The surface covered by this antibody Fv on Mb0031, an uncharacterized protein from Mycobacterium bovis, consists of a strand with exposed backbone, neighbouring loops and one face of a helix. The light chain (LC) lies along the strand and helix, while the heavy chain (HC) mainly meets the loops.

Target sequence: MVSGSDSRSEPSQLSDRDLVESVLRDLSEAADKWEALVTQAETVTYSVDLGDVRAVANSDGRLLELTLHPGVMTGYAHGELADRVNLAITALRDEVEAENRARYGGRLQ

Starting design: VH: EVQLVQSGAEVKKPGASVKVSCKASGYTFTDYSIHWVRQAPGQGLEWIGYIIPENGEPTYRRKFQGRVTMTADTSTSTVYMELSSLRSEDTAVYYCARQQLLYLTFYLAYWGQGTLVTVSS VL: DVQVTQSPSSLSASVGDRVTITCRSSQSLSVKGEYNFLSWYLHKPGKAPQLLIYEASTRASGVPDRFSGSGSGTDFTLTISSLQPEDFATYYCQQLLFSPKTFGQGTKVEIK

Predicted starting complex, target first:
């Protein structure tokens, strides 16, 4: 029974053990939902592919892959290549930010 | 001058595989990626992926990952797309298209004539 | 996946009409306010898709002046200033910045 309280104010439909188990189950369910959200965020990836430069990031914004296709080094001046890589990285970061705002409402960031 | 000529129509049963060829001419085969796009009856265009012929590296849309294989044969200037575990939903016209890179731009200007693949029981 | 949505899904028009088709992307297709990764295609049954416009506004080689494209960011428009008999077809936009390279659902332009 609830210690220090009058049981007449609450129906005795649950034992103290049953109530504690219910609260623990609710907390476990909340933790599971939180873990699922975090796991989903870590496994979700976004990619930008300009045809000769491809970049991939996760929802945390970590760059997972940067691929330069053959011929990129001979098809552009050095400044043009850098601009194209930066263009891909910029687009990718903007995509991750926009998707995080829409999907998670900022709860994870 | 640039031409992409695809193999002929195919009829397959569910569970089979189909391999569509796309022979390129009129340009340096290894300089340009080849994309694959399909259209099922009454549906819109659906992008499948692309292959880089120089090193044979493909990129697939996730929906097709595990069922599609793209390869390139530089000796014949031909790319292939193989789709396995066919279902009736895979009935479509399949197109190859050459990626055009022009200073800071990317587009698909040159297309094969299409290959009808029919999957019927 | 980045979604591109066309409007309208279909329309009826007469030869000589001005036709406007819009394409809206779920993410910006403009990078540094200059580079727009959107193309427009014309597609007829039994034919390969034909590129009309690339980079949102640049006409492909051999495409008549009556076709024009505009827009930036998430909103793009294809305009046919005076519809011709050969223009009755289905039109698609495609975003080319993100993977996968998604197409809009199509806009069928039919004879009234």
């Amino acid at each position: 029974m609830v210690s220090g309280s009058d049981s007449r104010s609450e129906p005795s439909q649950l034992s103290d053990r049953d109530l504690v188990e219910s609260v623990l189950r609710d907390l476990s369910e909340a933790a599971d939902k939180w873990e699922a959200l975090v796991t989903q965020a870590e496994t979700v990836t976004y990619s930008v592919d300009l045809g000769d430069v491809r970049a991939v990031a996760n929802s945390d914004g970590r760059l997972l892959e940067l691929t330069l296709h053959p011929g990129v080094m001979t098809g552009y001046a050095h400044g043009e290549l850098a601009d194209r890589v930066n263009l891909a990285i910029t687009a990718l970061r903007d995509e991750v930010e926009a998707e995080n705002r829409a999907r998670y409402g900022g709860r994870l960031q | 001058e640039v031409q992409l000529v695809q193999s002929g129509a195919e009829v397959k049963k569910p569970g089979a595989s189909v391999k569509v060829s796309c022979k390129a001419s009129g340009y340096t085969f290894t300089d340009y990626s080849i994309h694959w796009v399909r259209q099922a009856p009454g549906q819109g265009l659906e992008w499948i992926g692309y292959i880089i012929p120089e090193n044979g590296e493909p990129t697939y849309r996730r929906k097709f990952q595990g069922r599609v294989t793209m390869t390139a044969d530089t000796s014949t200037s031909t790319v292939y797309m193989e789709l396995s575990s066919l279902r009736s939903e895979d009935t479509a016209v399949y197109y190859c298209a050459r990626q055009q890179l022009l200073y800071l731009t990317f587009y698909l200007a040159y297309w094969g004539q299409g290959t009808l693949v029919t999957v019927s029981s | 996946d980045v979604q591109v949505t066309q409007s309208p899904s279909s329309l009826s028009a007469s030869v000589g009409d001005r036709v406007t088709i819009t394409c809206r992307s779920s993410q910006s297709l403009s990078v540094k306010g200059e580079y727009n990764f959107l193309s427009w295609y014309l597609h007829k049954p039994g034919k390969a898709p034909q590129l009309l416009i690339y980079e949102a506004s640049t006409r492909a080689s051999g495409v008549p002046d009556r076709f024009s494209g505009s827009g930036s960011g998430t909103d793009f428009t294809l305009t046919i200033s005076s519809l011709q008999p050969e223009d009755f077809a289905t039109y698609y936009c495609q975003q080319l910045l993100f993977s996968p390279k998604t197409f809009g659902q199509g806009t069928k332009v039919e004879i009234k």

Numbering is sequential along each chain and follows no antibody scheme. Binder residues carry HC or LC, and residues without a prefix belong to the target. All structures and binding effects here are computed estimates that experiments would have to confirm.

At the start, LC L97 and LC S99 form backbone hydrogen bonds with D49 and S47 on the strand, and HC Y50 and LC K101 also hydrogen-bond to D49. CDR-L1 rests on the helix around L87, CDR-H2 covers H69 and P70, and CDR-H3 reaches G51, D52 and E80. This design is the first reference. Each mutant is built on the reference and replaces it only if predicted to bind better.

The first mutant assessed carries HC I52V, HC Q99D and LC V31A, and its predicted binding is on par with the reference. The smaller HC V52 and LC A31 still reach H69 and L87, respectively. HC D99 gives up the glutamine's hydrogen bond to the G51 backbone, a loss that a new salt bridge between HC E57 and R54 may offset.

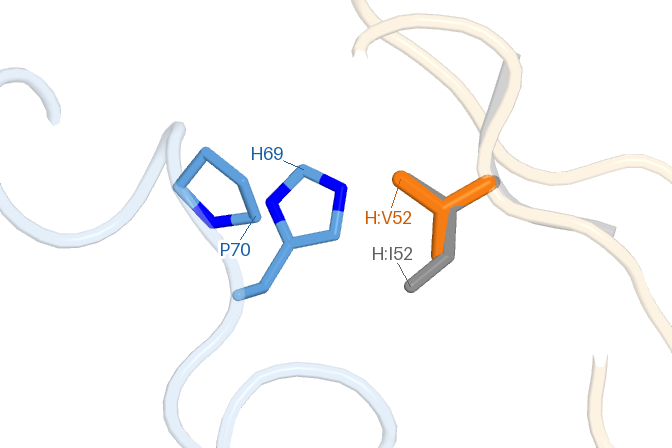
HC I52V is shown beside H69 and P70, with the old side chain in gray, the new one in orange and target residues in blue. The close-ups each come from a single predicted structure, whose polar contacts are dashed; the text counts only contacts that most of the models share.

Against the reference, the mutant with HC Y103Q and LC F37W ties on predicted affinity. Originally HC Y103 lies against E80, and LC F37 against L50 and L87. The mutant cannot be placed reliably on the target, so contacts do not explain the tie.

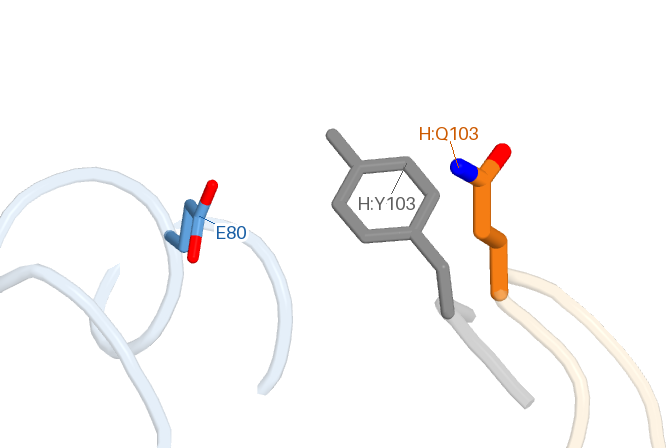
HC Y103Q is shown with E80.

Introduce HC L104G and HC F106H and you get a large predicted improvement in binding. HC L104 only grazes R84, so little contact goes with its side chain. The histidine trades the phenylalanine's packing against G51 for light contact with L50 and R84. Nearby, HC L101 moves from D52 to H69, HC L102 gains V72, and HC E54 hydrogen-bonds to H69. Less bulk and a more flexible backbone may let CDR-H3 settle better, though neither edit is tested alone. This mutant becomes the reference.

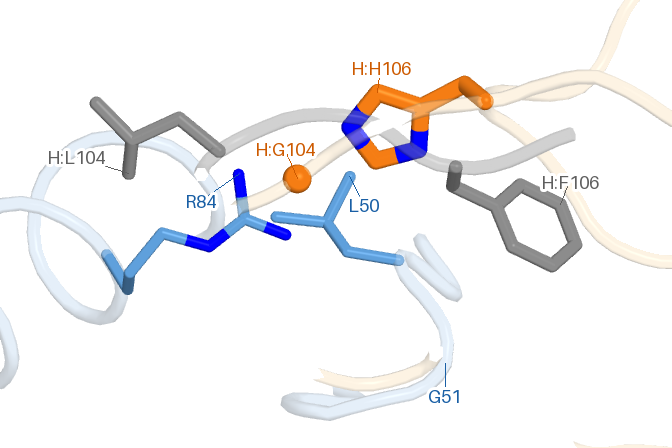
HC L104G and HC F106H are shown with L50, G51 and R84.

For HC G104R with LC K32E, the computed call is weaker binding than the reference. Where the glycine only brushes the target, the arginine forms a salt bridge with E80 but also brings its charge close to the positive R84. LC E32 keeps the lysine's contact with L87 and loses T90. The binder shifts, and the bond from HC E54 to H69 disappears. A new salt bridge evidently need not pay for the changes around it.

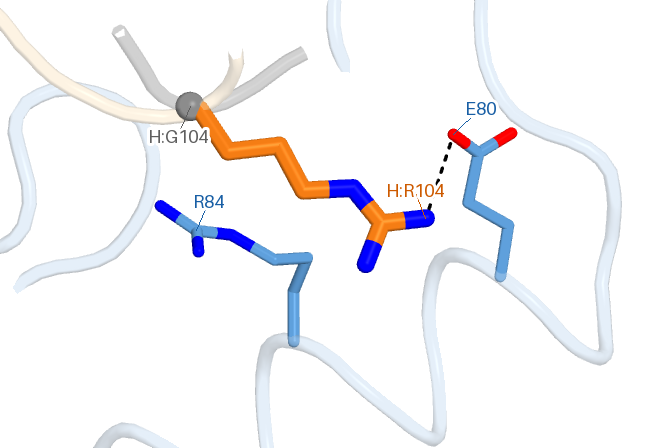
HC G104R is shown with E80 and R84.

The mutant bearing HC L102P and HC T105F is predicted to perform like the reference. Proline gives up the leucine's packing against V72, G75 and Y76, while phenylalanine reaches L50 and R84 from a position that had no stable contact. HC Y103 also gains H69 and G71. Gains and losses appear to cancel, and the reference stays.

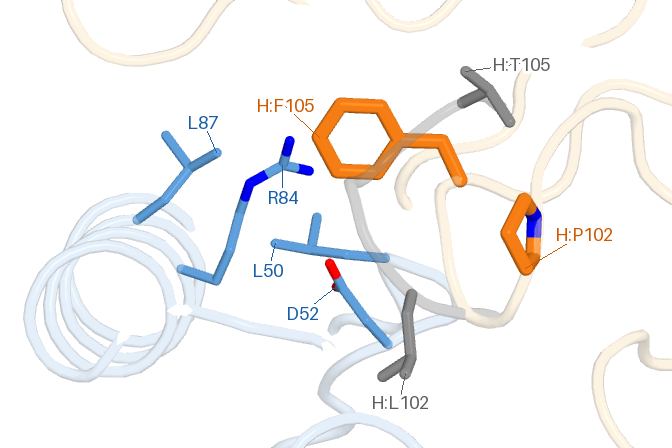
HC L102P and HC T105F are shown with L50, D52, R84 and L87, with the old binder laid onto the new pose.

Assessed next is the mutant with HC L102I and LC K101V, whose modelled binding is weaker than that of the reference. Isoleucine, which branches closer to the backbone than leucine, does not hold on to V72, G75 and Y76. Valine cannot supply the lysine's side-chain hydrogen bond to the D49 backbone. Either loss could account for the decline.

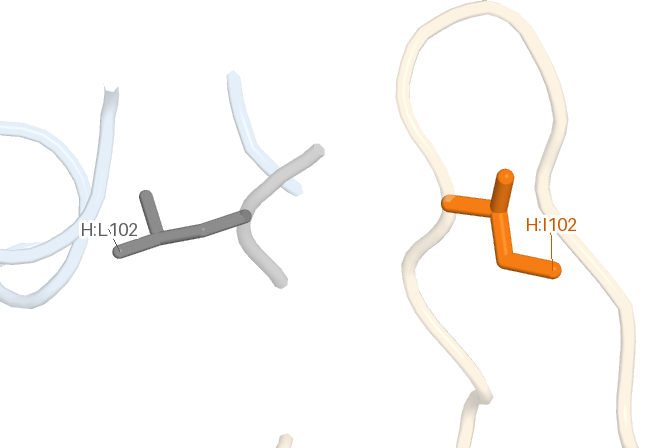
HC L102I is shown with the old binder laid onto the new pose and no target residue near enough to draw.

Against the reference, the mutant with LC V31A, LC K32Y and LC F98Y loses heavily on predicted affinity. All three sites meet the helix: LC V31 covers L87, T90 and A91, LC K32 lies against L87 and T90, and LC F98 contacts E95 as well as V48 on the strand. Changing their sizes together may spoil the fit, but the mutant's pose is too uncertain to say how.

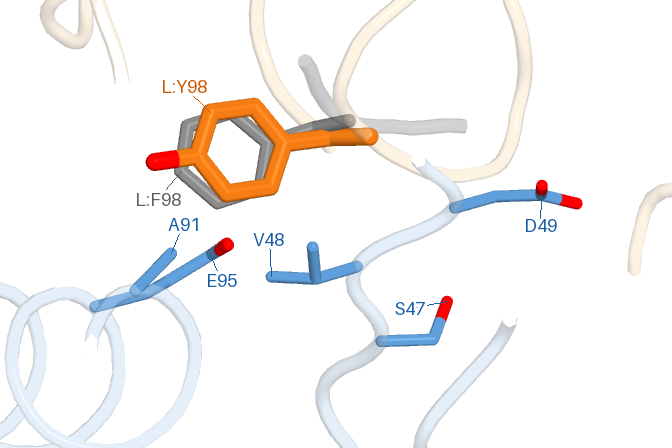
LC F98Y is shown with S47, V48, D49, A91 and E95.

Introduce LC Y35K, LC L97H and LC K101L and the result is a steep decline in computed binding. In the reference, LC Y35 rests on L87, LC L97 pairs with the D49 backbone and touches A91, and LC K101 donates a hydrogen bond to D49. No dependable pose emerges for the mutant. Making two packing residues more polar while removing that donor is a plausible cause.

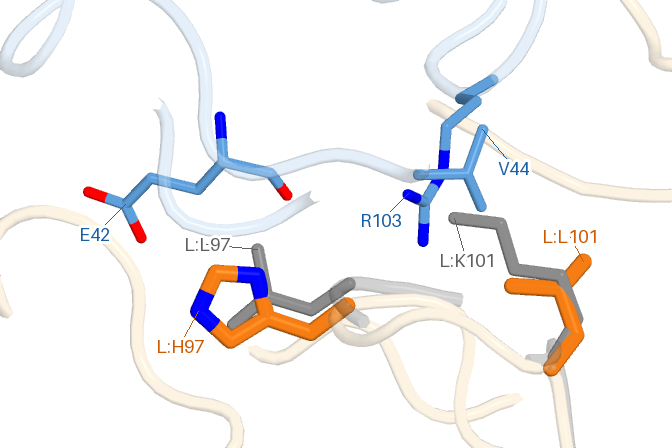
LC L97H and LC K101L are shown with E42, V44 and R103, with the old binder laid onto the new pose.

For HC L102D with HC G104R, predicted binding is about unchanged from the reference. Aspartate loses the leucine's contacts with V72, G75 and Y76, and this time the arginine, like the glycine, only grazes R84. HC I52 gains P70 and HC R62 bonds to T45, which may compensate. Neither losing HC L102 nor adding HC R104 is therefore always costly.

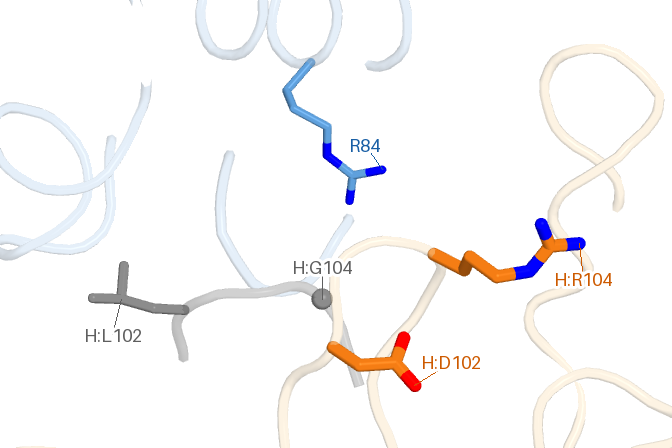
HC L102D and HC G104R are shown with R84, with the old binder laid onto the new pose.

The mutant bearing HC L102P, HC T105F and LC L96M is predicted to outperform the reference. Proline again gives up the leucine's packing, but HC F105, unlike the threonine, now lies across D49, L50 and G51 and pairs its backbone with L50. HC Y103 adds a backbone bond to D52 and contact with H69. The two HC edits alone gave a tie, so LC L96M makes the difference in this setting. Its contacts do not show why, since methionine and leucine both merely brush D49; it may help seat CDR-H3 indirectly. All three edits enter the reference.

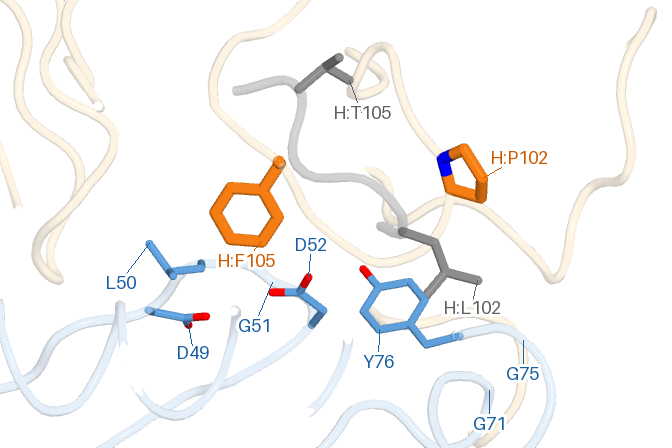
HC L102P and HC T105F are shown with D49, L50, G51, D52, G71, G75 and Y76.

With HC E54M and HC T59Y under assessment, predicted binding is stronger than that of the reference. The glutamate packs only against P70, whereas methionine spreads over H69, P70 and G71, a loop that probably suits a flexible nonpolar side chain. The threonine hardly reaches D49, while the longer tyrosine lies against R54. Either edit or both may contribute, and both are carried forward.

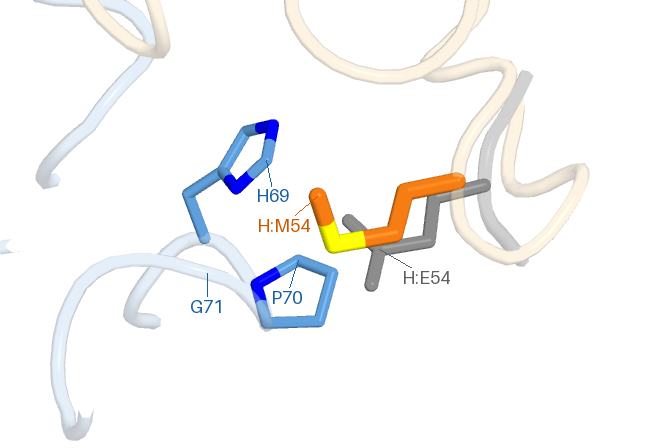
HC E54M is shown with H69, P70 and G71.

Against this reference, the mutant with HC H106G and LC F98Y ties on computed affinity. Glycine removes the hydrogen bond that HC H106 now makes to R84, while LC F37 regains L87. Tyrosine keeps the phenylalanine's contacts with V48 and E95. That tolerance hints that the earlier large loss involving LC F98Y owes more to the accompanying CDR-L1 edits, although the background differs. Neither edit is kept.

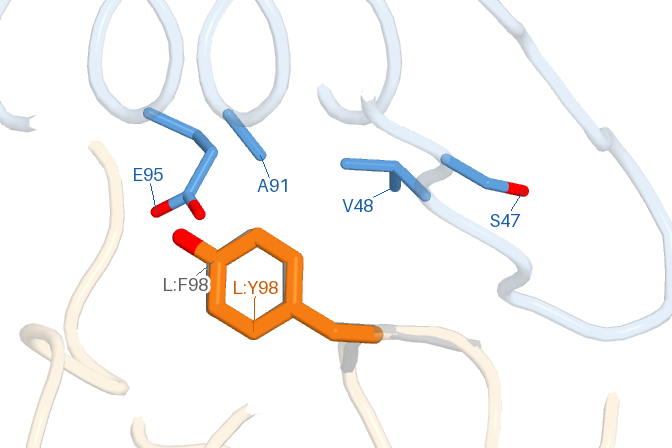
LC F98Y is shown with S47, V48, A91 and E95.

Introduce HC M54E and LC K32S and you get a large drop in predicted binding. The restored glutamate retreats to P70 alone, and serine seems too short to cover L87 and T90 as the lysine's hydrocarbon stem does. The backbone bond from HC F105 to L50 and the bond from LC Q27 to E99 also vanish. The drop may reflect two separate patches loosening at once.

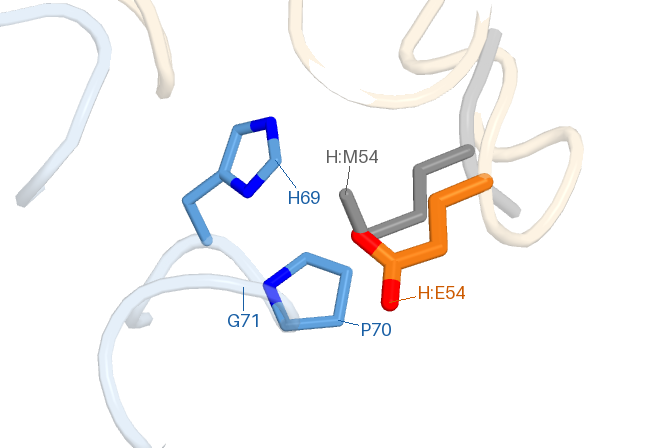
HC M54E is shown with H69, P70 and G71.

For HC M54T, HC Y59R and LC Q27V, the computed call is much weaker binding than the reference. Threonine retains only a glancing contact with H69 from the methionine's patch. Arginine gains a salt bridge with E65 but places a positive charge against R54, where the tyrosine is neutral. Valine touches E95 and A98 but cannot make the glutamine's hydrogen bond to E99. HC Y103 also loses its backbone bond to D52, and no single edit can be assigned the loss.

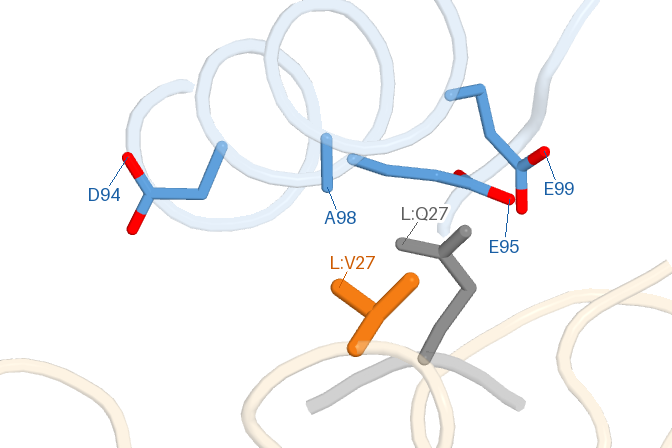
LC Q27V is shown with D94, E95, A98 and E99.

The best design overall carries HC E54M, HC T59Y, HC L102P, HC L104G, HC T105F, HC F106H and LC L96M. It is predicted to bind far better than the start, and its interface is modelled with confidence.

Final design: VH: EVQLVQSGAEVKKPGASVKVSCKASGYTFTDYSIHWVRQAPGQGLEWIGYIIPMNGEPYYRRKFQGRVTMTADTSTSTVYMELSSLRSEDTAVYYCARQQLPYGFHYLAYWGQGTLVTVSS VL: DVQVTQSPSSLSASVGDRVTITCRSSQSLSVKGEYNFLSWYLHKPGKAPQLLIYEASTRASGVPDRFSGSGSGTDFTLTISSLQPEDFATYYCQQMLFSPKTFGQGTKVEIK

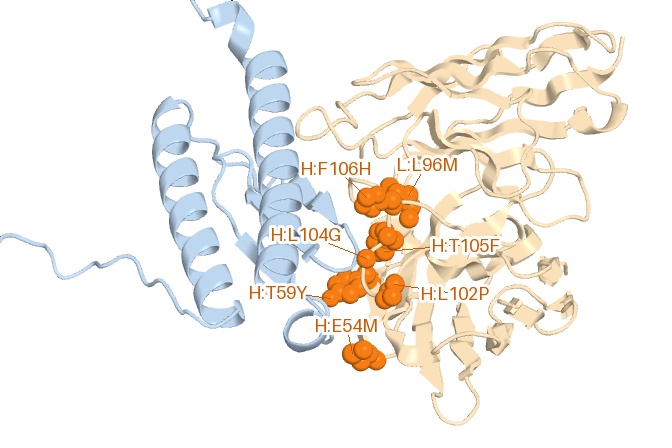
The final complex is shown with the target in pale blue, the binder in pale orange and side chains that differ from the start as orange spheres.

The predictions favor a binder that pairs with the target's backbone from S47 to D52, through LC L97, LC S99, HC Y103 and HC F105, with HC Y50 and LC K101 donating hydrogen bonds to D49. In CDR-H3, they favor aromatic side chains at HC 103 and HC 105 around a glycine, together with HC P102 and LC M96, while the bond from HC H106 to R84 appears dispensable. A long nonpolar side chain at HC 54 suits the loop from H69 to G71, paired with a neutral aromatic at HC 59 against R54. On the helix, they favor keeping LC V31, the long LC K32 and the aromatic LC Y35 around L87, an aromatic at LC 98, and a hydrogen-bond donor at LC 27 for E99.

The edits to avoid are known only from combinations: short or acidic residues at HC 54 or LC 32, positive charge beside R54, nonpolar replacements for LC K101, and changes in size or polarity at several LC packing positions at once.